# Designing an antibody against a Streptomyces monooxygenase

A methionine, exposed among mostly charged neighbours, marks the largely helical site studied here on the antibiotic biosynthesis monooxygenase from Streptomyces. The binder is an antibody Fv. All structures and binding effects described here are computed, and none is measured.

Target sequence: MVFTSVRTEGDGGYGETAGRLEELVKDVPGFLGMDSARTPGGLGITVGYFRDEDAIKEWRSDMEHRAAQKRGREEWYESYTLHIAKVERSHGFRK

Starting heavy and light chains: VH: QVQLVQSGAEVKKPGSSVKVSCKASGGISKRDIISWVRQAPGQGLEWMGGILLFFDSTNYAQKFQGRVTITADESTSTAYMELSSLRSEDTAVYYCARFNRSQPGKHFWGQGTLVTVSS VL: DIQMTQSPSSLSASVGDRVTITCRASQSVLKRLNWYQQKPGKAPKLLIYAAKSLQSGVPSRFSGSGSGTDFTLTISSLQPEDFATYYCQQLLEFPYTFGQGTKVEIK

Predicted structure:
Amino acid sequence: MVFTSVRTEGDGGYGETAGRLEELVKDVPGFLGMDSARTPGGLGITVGYFRDEDAIKEWRSDMEHRAAQKRGREEWYESYTLHIAKVERSHGFRK
Amino acid sequence: QVQLVQSGAEVKKPGSSVKVSCKASGGISKRDIISWVRQAPGQGLEWMGGILLFFDSTNYAQKFQGRVTITADESTSTAYMELSSLRSEDTAVYYCARFNRSQPGKHFWGQGTLVTVSS
Amino acid sequence: DIQMTQSPSSLSASVGDRVTITCRASQSVLKRLNWYQQKPGKAPKLLIYAAKSLQSGVPSRFSGSGSGTDFTLTISSLQPEDFATYYCQQLLEFPYTFGQGTKVEIK
Repeated sequence: MVFTSVRTEGDGGYGETAGRLEELVKDVPGFLGMDSARTPGGLGITVGYFRDEDAIKEWRSDMEHRAAQKRGREEWYESYTLHIAKVERSHGFRK
Repeated sequence: QVQLVQSGAEVKKPGSSVKVSCKASGGISKRDIISWVRQAPGQGLEWMGGILLFFDSTNYAQKFQGRVTITADESTSTAYMELSSLRSEDTAVYYCARFNRSQPGKHFWGQGTLVTVSS
Repeated sequence: DIQMTQSPSSLSASVGDRVTITCRASQSVLKRLNWYQQKPGKAPKLLIYAAKSLQSGVPSRFSGSGSGTDFTLTISSLQPEDFATYYCQQLLEFPYTFGQGTKVEIK
């Protein structure tokens, strides 16, 4: 799942909610990890890695996750997109 | 061990309101979800609504939308359900139930509160 | 809303019988399904959570199976204390709907 957003000004409780959601998503069967970054201009990208579509469905159906999305539309985001994509190939490097 | 203790039985007239309380002896936290479920005499269980304590966000079954209000007070570890515009078909036992999504086996029920609506 | 349909609505059985109760969801609820036992005048009691996980203190003669849309509660050898009404409930999304219940009666 690739979530790209442009934030509004101010925090408005965003950090506390992000922490709660990180706590919750780790309990989703098939959650594999996540990466997140945000620029000073408010552009942010969060990539959640899931084993299969059932894991994604479980996370998207989560009522606290859905409540956070609603608050985000009202208070935190100017815009966002969500992409559900399948990883066809993967490669890593570590120094 | 958490226990949920509900307020006592009530007899109400049609058109009035009832407010049932549910106190958690072990406390409530923002990680909890509190549901209200009713059971009319001889009938099955009916989910009425719930509150997501972290978000102070409520959701109600369509049947009760506009008549039910669910609240919680963390300082007193008490949840409330208020049902307005009572009718005879609202005669039921009303239960509170509590669970934590990270600990799905920790799912507790109150003892139930009989609400009788009679002319 | 996700509708939950239990089958049968009632059954008669003898002590020692194997009892099977089914629950069907109108759409997939993954494994987000609980089973409850309720005796007259009492609150429901959690038996099974997450489709197949046995609640602490529940006898091992109770078991749950299934995922997605089709779920089963099995009592391997019915005991006198097992005569009750049984409910399933989905906990995937609000409203957290129940099945209509299955009454297990002594023959």

Numbering runs sequentially along each chain. Antibody residues are marked heavy or light, and all others belong to the target. At the start, the methionine, M63, lies against heavy L52, light F94 and light Y96. Each round modifies the best design so far and is compared with it.

## Round 1

What happens with S to A at position 28 of the light chain, where this CDR-L1 residue makes a backbone hydrogen bond to K57?

The substitution is predicted to impair binding, so serine stays. Alanine keeps the backbone bond, and the contacts therefore leave the decline unexplained.

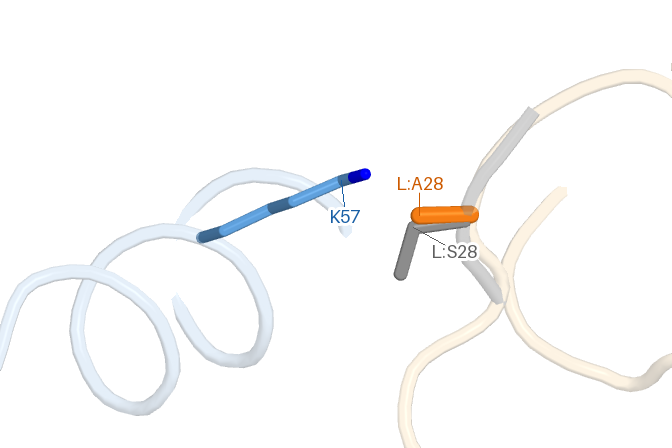
Light S to A at position 28 is shown near K57, with the old side chain gray, the new one orange and target residues blue. Each close-up shows one of several predicted models, with close polar atoms joined by dashes; the description keeps to bonds found in a majority of the models.

## Round 2

Light E93, in CDR-L3, forms a salt bridge with R66. How does the design respond to E to Y at position 93?

The modelled interface deteriorates sharply, and glutamate is retained. No reliable binding arrangement emerges. Tyrosine removes the charge and adds a bulky ring, and either change could be responsible.

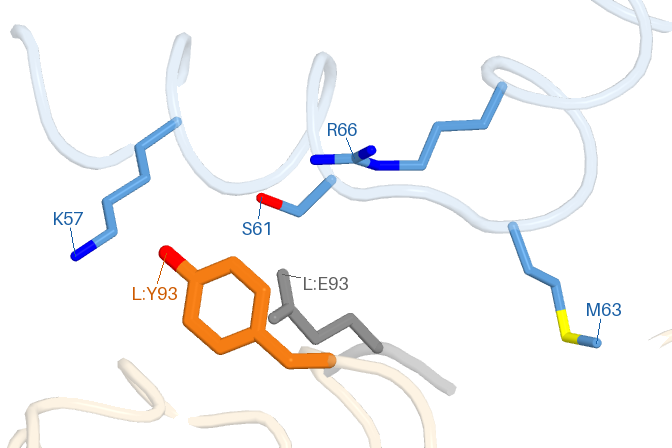
Light E to Y at position 93 is shown with K57, S61, M63 and R66.

## Round 3

Light F94, in CDR-L3, rests against M63. What follows from F to K at position 94?

Predicted binding is essentially unchanged, and lysine is not adopted. It finds no lasting partner, while light S28, light L30 and heavy S102 lose contacts. New hydrogen bonds, from light K31 to E58 and from light R32 to E58 and S61, may compensate.

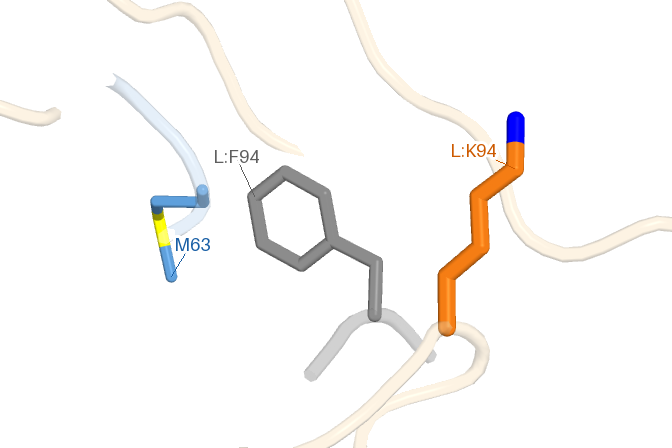
Light F to K at position 94 is shown beside M63.

## Round 4

What is the effect of L to Q at position 30 of the light chain, where the CDR-L1 leucine lies against D54, K57 and E58?

The modelled interface holds roughly level, and leucine remains. Glutamine touches only E58, and light S28, light L92 and heavy S102 lose contacts. Why these losses cost so little is unclear.

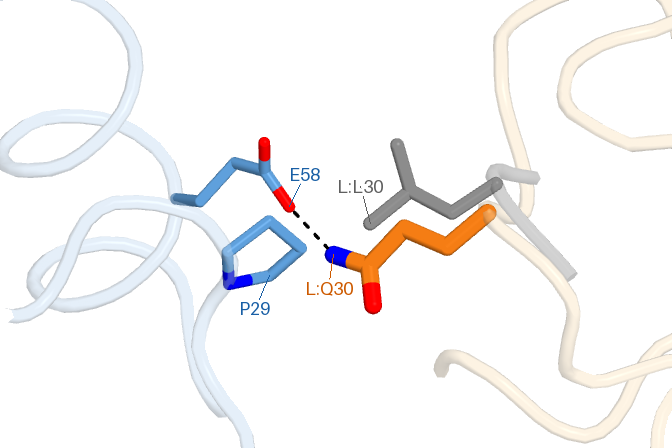
Light L to Q at position 30 is shown with P29 and E58, the old binder superimposed on the new pose.

## Round 5

Light E93 still pairs with R66. What does E to L at position 93 do?

It makes little difference to predicted binding and is not carried forward. Leucine gives up the salt bridge and settles against S61. The charge thus appears dispensable, which suggests that tyrosine's difficulty in round 2 lies in its size or shape.

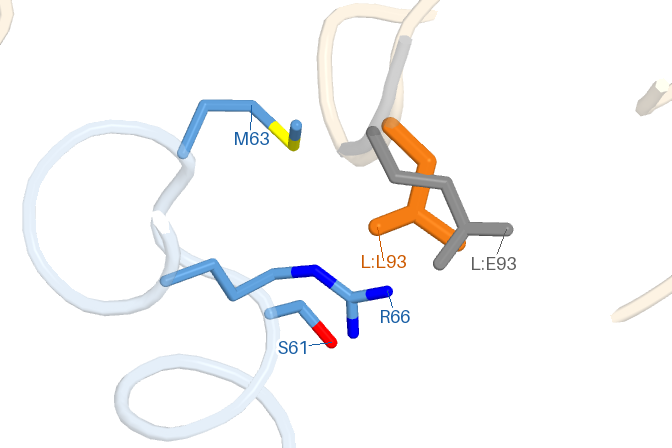
Light E to L at position 93 is shown with S61, M63 and R66.

## Round 6

Heavy D56, in CDR-H2, has no lasting target contact, while light E93 bridges to R66. What comes of combining heavy D to G at position 56 with light E to D at position 93?

The pair is predicted to impair binding, and both are dropped. The placement of the antibody becomes uncertain. Glycine may loosen its loop, or the shorter aspartate may fit poorly, but their effects cannot be separated.

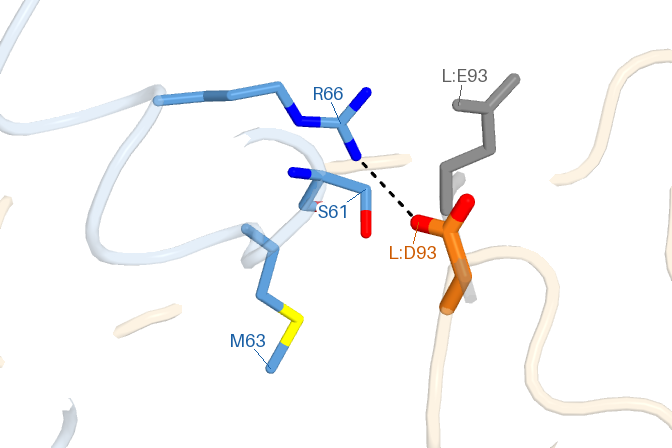
Light E to D at position 93 is shown with S61, M63 and R66.

## Round 7

How does F to M at position 94 of the light chain fare, given that the phenylalanine touches M63?

The modelled interface improves, making this the best design so far. Light M94 keeps the contact with M63. A flexible nonpolar chain plausibly fits the target's methionine better than a rigid ring, whereas the equally flexible but charged lysine does not hold that contact.

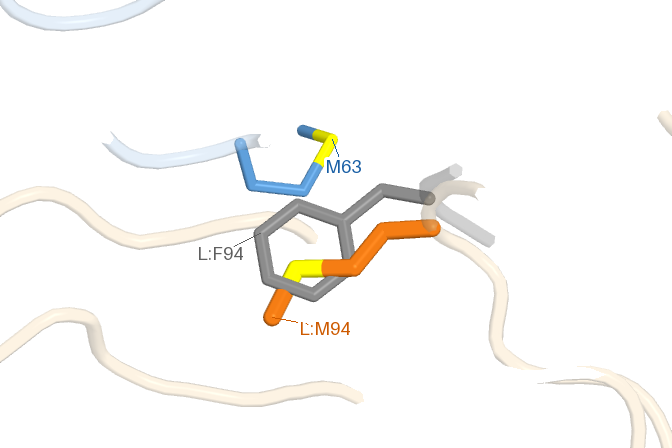
Light F to M at position 94 is shown beside M63.

## Round 8

With light M94 in place, what results from S to W at position 28 of the light chain, the source of the backbone bond to K57?

This is predicted to impair binding severely, so serine stays. The complex cannot be modelled with confidence. The large indole ring may be hard to accommodate in these surroundings.

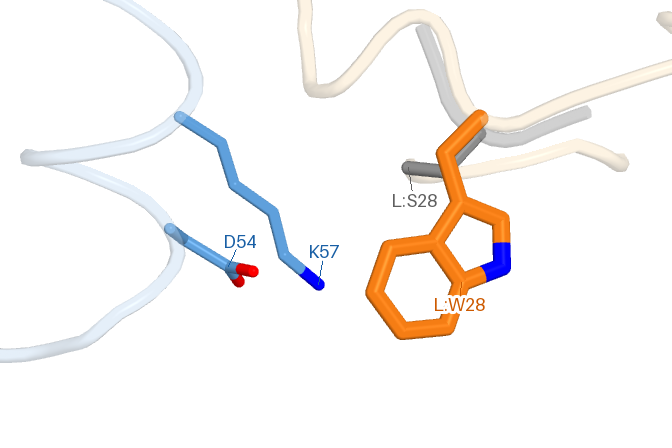
Light S to W at position 28 is shown with D54 and K57.

## Round 9

Heavy R31, in CDR-H1, forms a salt bridge with E23 and lies against the like-charged R20, to which its backbone also hydrogen-bonds. What does R to E at position 31 bring?

The modelled interface deteriorates greatly, and arginine is kept. Glutamate touches R20 and forms a salt bridge with it, but loses the backbone bond and now sits close to the negative E23. Reversing the charge trades one repulsion for another, and pairing with E23 seems to matter more.

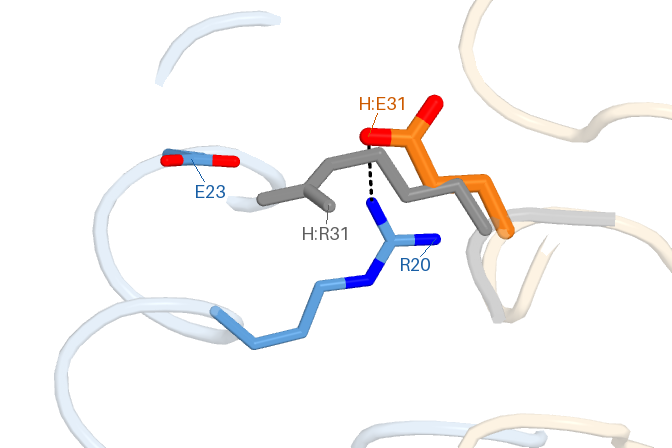
Heavy R to E at position 31 is shown with R20 and E23.

## Round 10

Light L30 contacts D54, K57 and E58. What happens with L to V at position 30?

Valine is predicted to improve binding and joins light M94 in the best design so far. It touches D54 and K57, while light L92 gains contact with E58. The shorter nonpolar side chain may let the light chain sit more snugly, keeping the contacts that glutamine gives up.

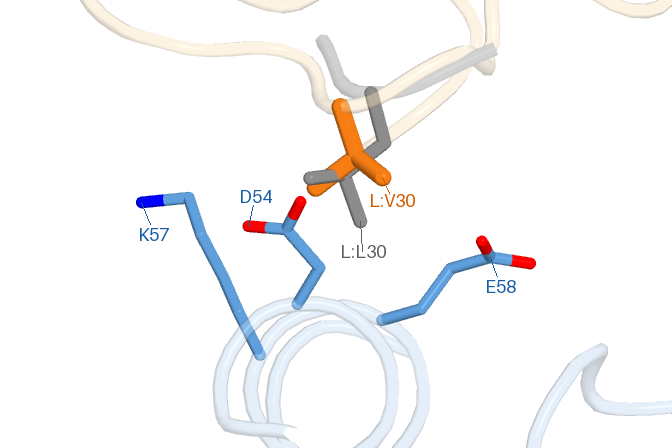
Light L to V at position 30 is shown with D54, K57 and E58.

## Round 11

Light L92, in CDR-L3, now rests against E58 and S61. How does R sit there, with L to R at position 92?

The modelled interface deteriorates markedly, and leucine stays. Arginine forms a salt bridge with E58 but loses S61. Heavy R101 gains a salt bridge with E64 while losing its hydrogen bond to the L24 backbone and its packing against D62, and heavy S102 loses its bond to D27. The new charge pairs apparently cannot offset the disturbance to CDR-H3.

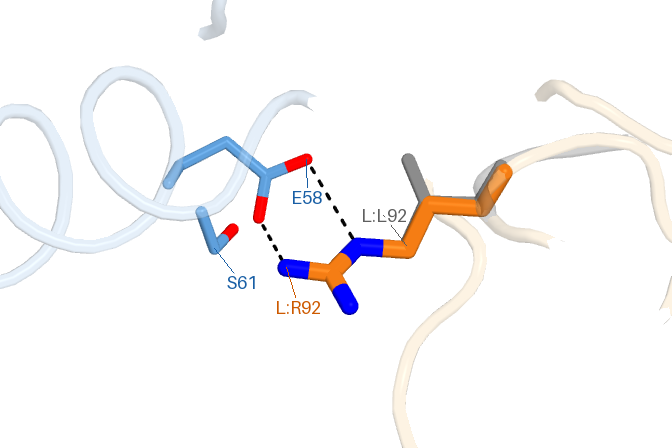
Light L to R at position 92 is shown with E58 and S61, the old binder superimposed on the new pose.

## Round 12

What about L to F at position 92 of the light chain, replacing the same leucine against E58 and S61?

Phenylalanine is predicted to impair binding heavily and is discarded. No dependable pose is found. Since both a charged and an aromatic replacement fare badly, this position probably has little room for anything larger than leucine.

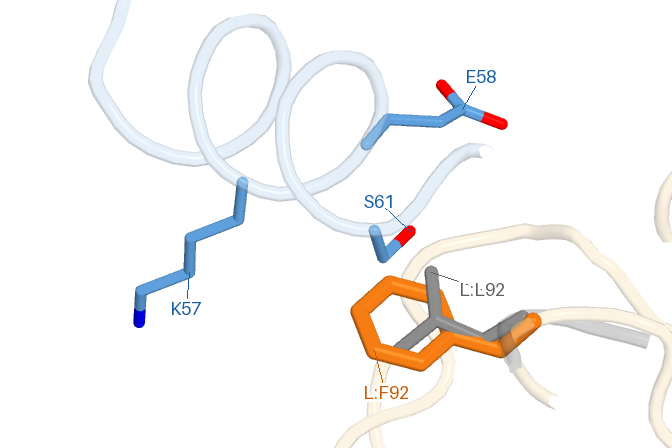
Light L to F at position 92 is shown with K57, E58 and S61.

## Round 13

Heavy N100, in CDR-H3, has no lasting target contact, and light S28 now only grazes K57. What follows from heavy N to R at position 100 together with light S to W at position 28?

The modelled interface improves, and both substitutions enter the best design so far. Light W28 hydrogen-bonds to D54 and lies against K57, as suits a broad ring with a hydrogen-bond donor. Heavy R100 has no steady partner, but heavy R101 leaves L24, gaining a salt bridge with E58 and hydrogen bonds to its backbone and to S61. Heavy R31 loses its backbone bond to R20.

The same tryptophan fares badly in round 8, so context evidently matters. Light V30, heavy R100 or both may make the difference, and neither new substitution can take the credit alone.

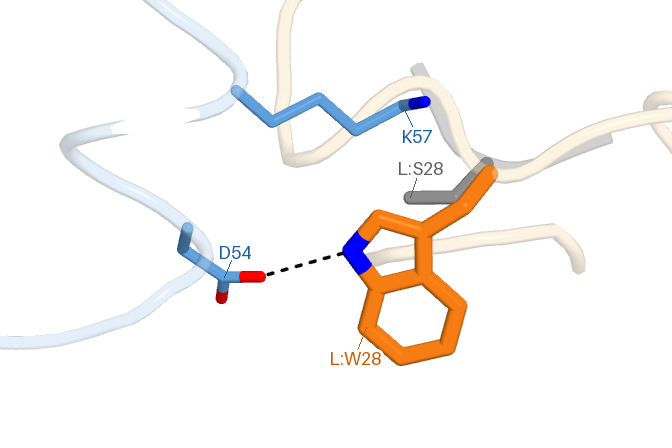
Light S to W at position 28 is shown with D54 and K57.

## Round 14

In CDR-H2, heavy F54 lies against E16, T17 and R20, while heavy S57 just brushes A67. What is the result of F to M at position 54 with S to D at position 57?

Together they are predicted to impair binding severely, and neither is kept. Heavy M54 touches only R20, and heavy D57 skims M63 and A67. Heavy R31 gains a salt bridge with D27 but no longer rests on R20, and light E93 loses its bridge to R66. Loss of the ring is a plausible cause, though the added charge may contribute.

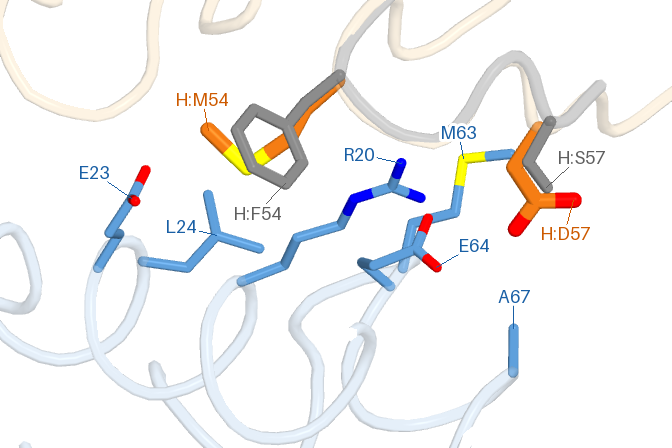
Heavy F to M at position 54 and S to D at position 57 are shown with R20, E23, L24, M63, E64 and A67, the old binder superimposed on the new pose.

## Round 15

Heavy F54 still covers E16, T17 and R20. What does F to Y at position 54 do on its own?

The modelled interface deteriorates steeply, so phenylalanine remains. The pose shifts, and tyrosine touches R20 and L24, with a hydrogen bond to E23 and a backbone bond to R20. Heavy F55 gains R20 and L24 but loses A68, and heavy R31 leaves R20 and bridges to D27. The extra hydroxyl probably does not fit the original seat. Like methionine, tyrosine loses E16 and T17, suggesting that this patch matters.

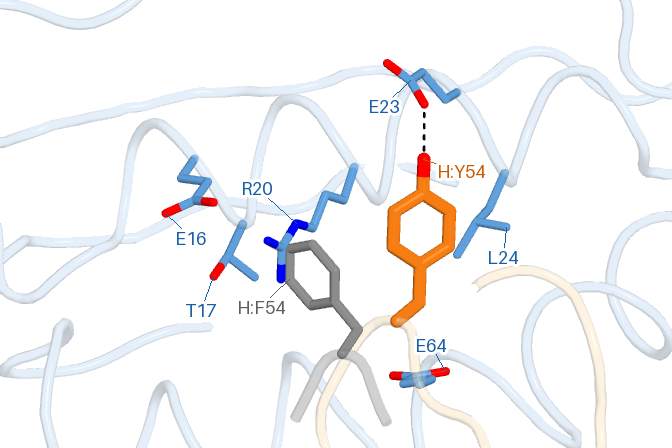
Heavy F to Y at position 54 is shown with E16, T17, R20, E23, L24 and E64.

## The final design

The best design overall comes from round 13 and carries heavy R100 and light W28, V30 and M94. It is predicted to improve binding greatly over the start, and its interface is modelled with confidence.

Final sequences: VH: QVQLVQSGAEVKKPGSSVKVSCKASGGISKRDIISWVRQAPGQGLEWMGGILLFFDSTNYAQKFQGRVTITADESTSTAYMELSSLRSEDTAVYYCARFRRSQPGKHFWGQGTLVTVSS VL: DIQMTQSPSSLSASVGDRVTITCRASQWVVKRLNWYQQKPGKAPKLLIYAAKSLQSGVPSRFSGSGSGTDFTLTISSLQPEDFATYYCQQLLEMPYTFGQGTKVEIK

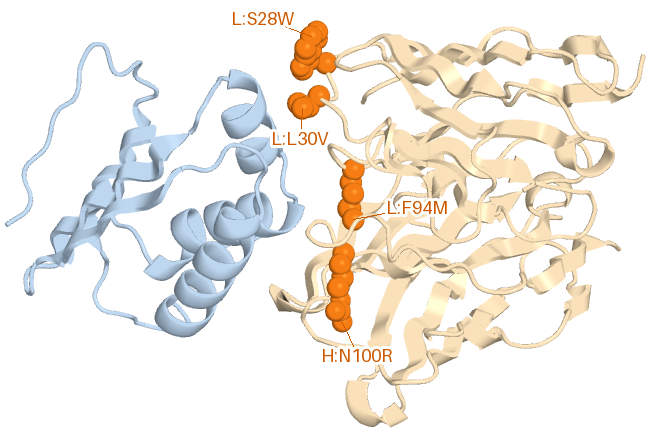
The whole final complex is shown with the target pale blue, the binder pale orange and the side chains that differ from the start as orange spheres.

## What this target wants

On the heavy chain, the predictions favor phenylalanine at position 54 against E16, T17 and R20, and arginine at 31 paired with E23. Heavy F55 against T17, E64, A67 and A68, heavy R101 bridging E58 and D62, and light R32 bridging E58 also carry the modelled interface, though none is varied here.

On the light chain, they favor flexible, nonpolar methionine at 94 against M63, compact valine at 30 and leucine at 92. Tryptophan at 28 suits D54 and K57, but is favored only in the design that also has light V30 and heavy R100. Position 93 accepts glutamate or leucine.

The predictions argue against larger side chains at light 92, tyrosine at light 93 or heavy 54, alanine at light 28 and charge reversal at heavy 31. Even on this highly charged surface, they do not favor a new salt bridge or hydrogen bond that displaces established contacts at heavy 31, heavy 54 or light 92.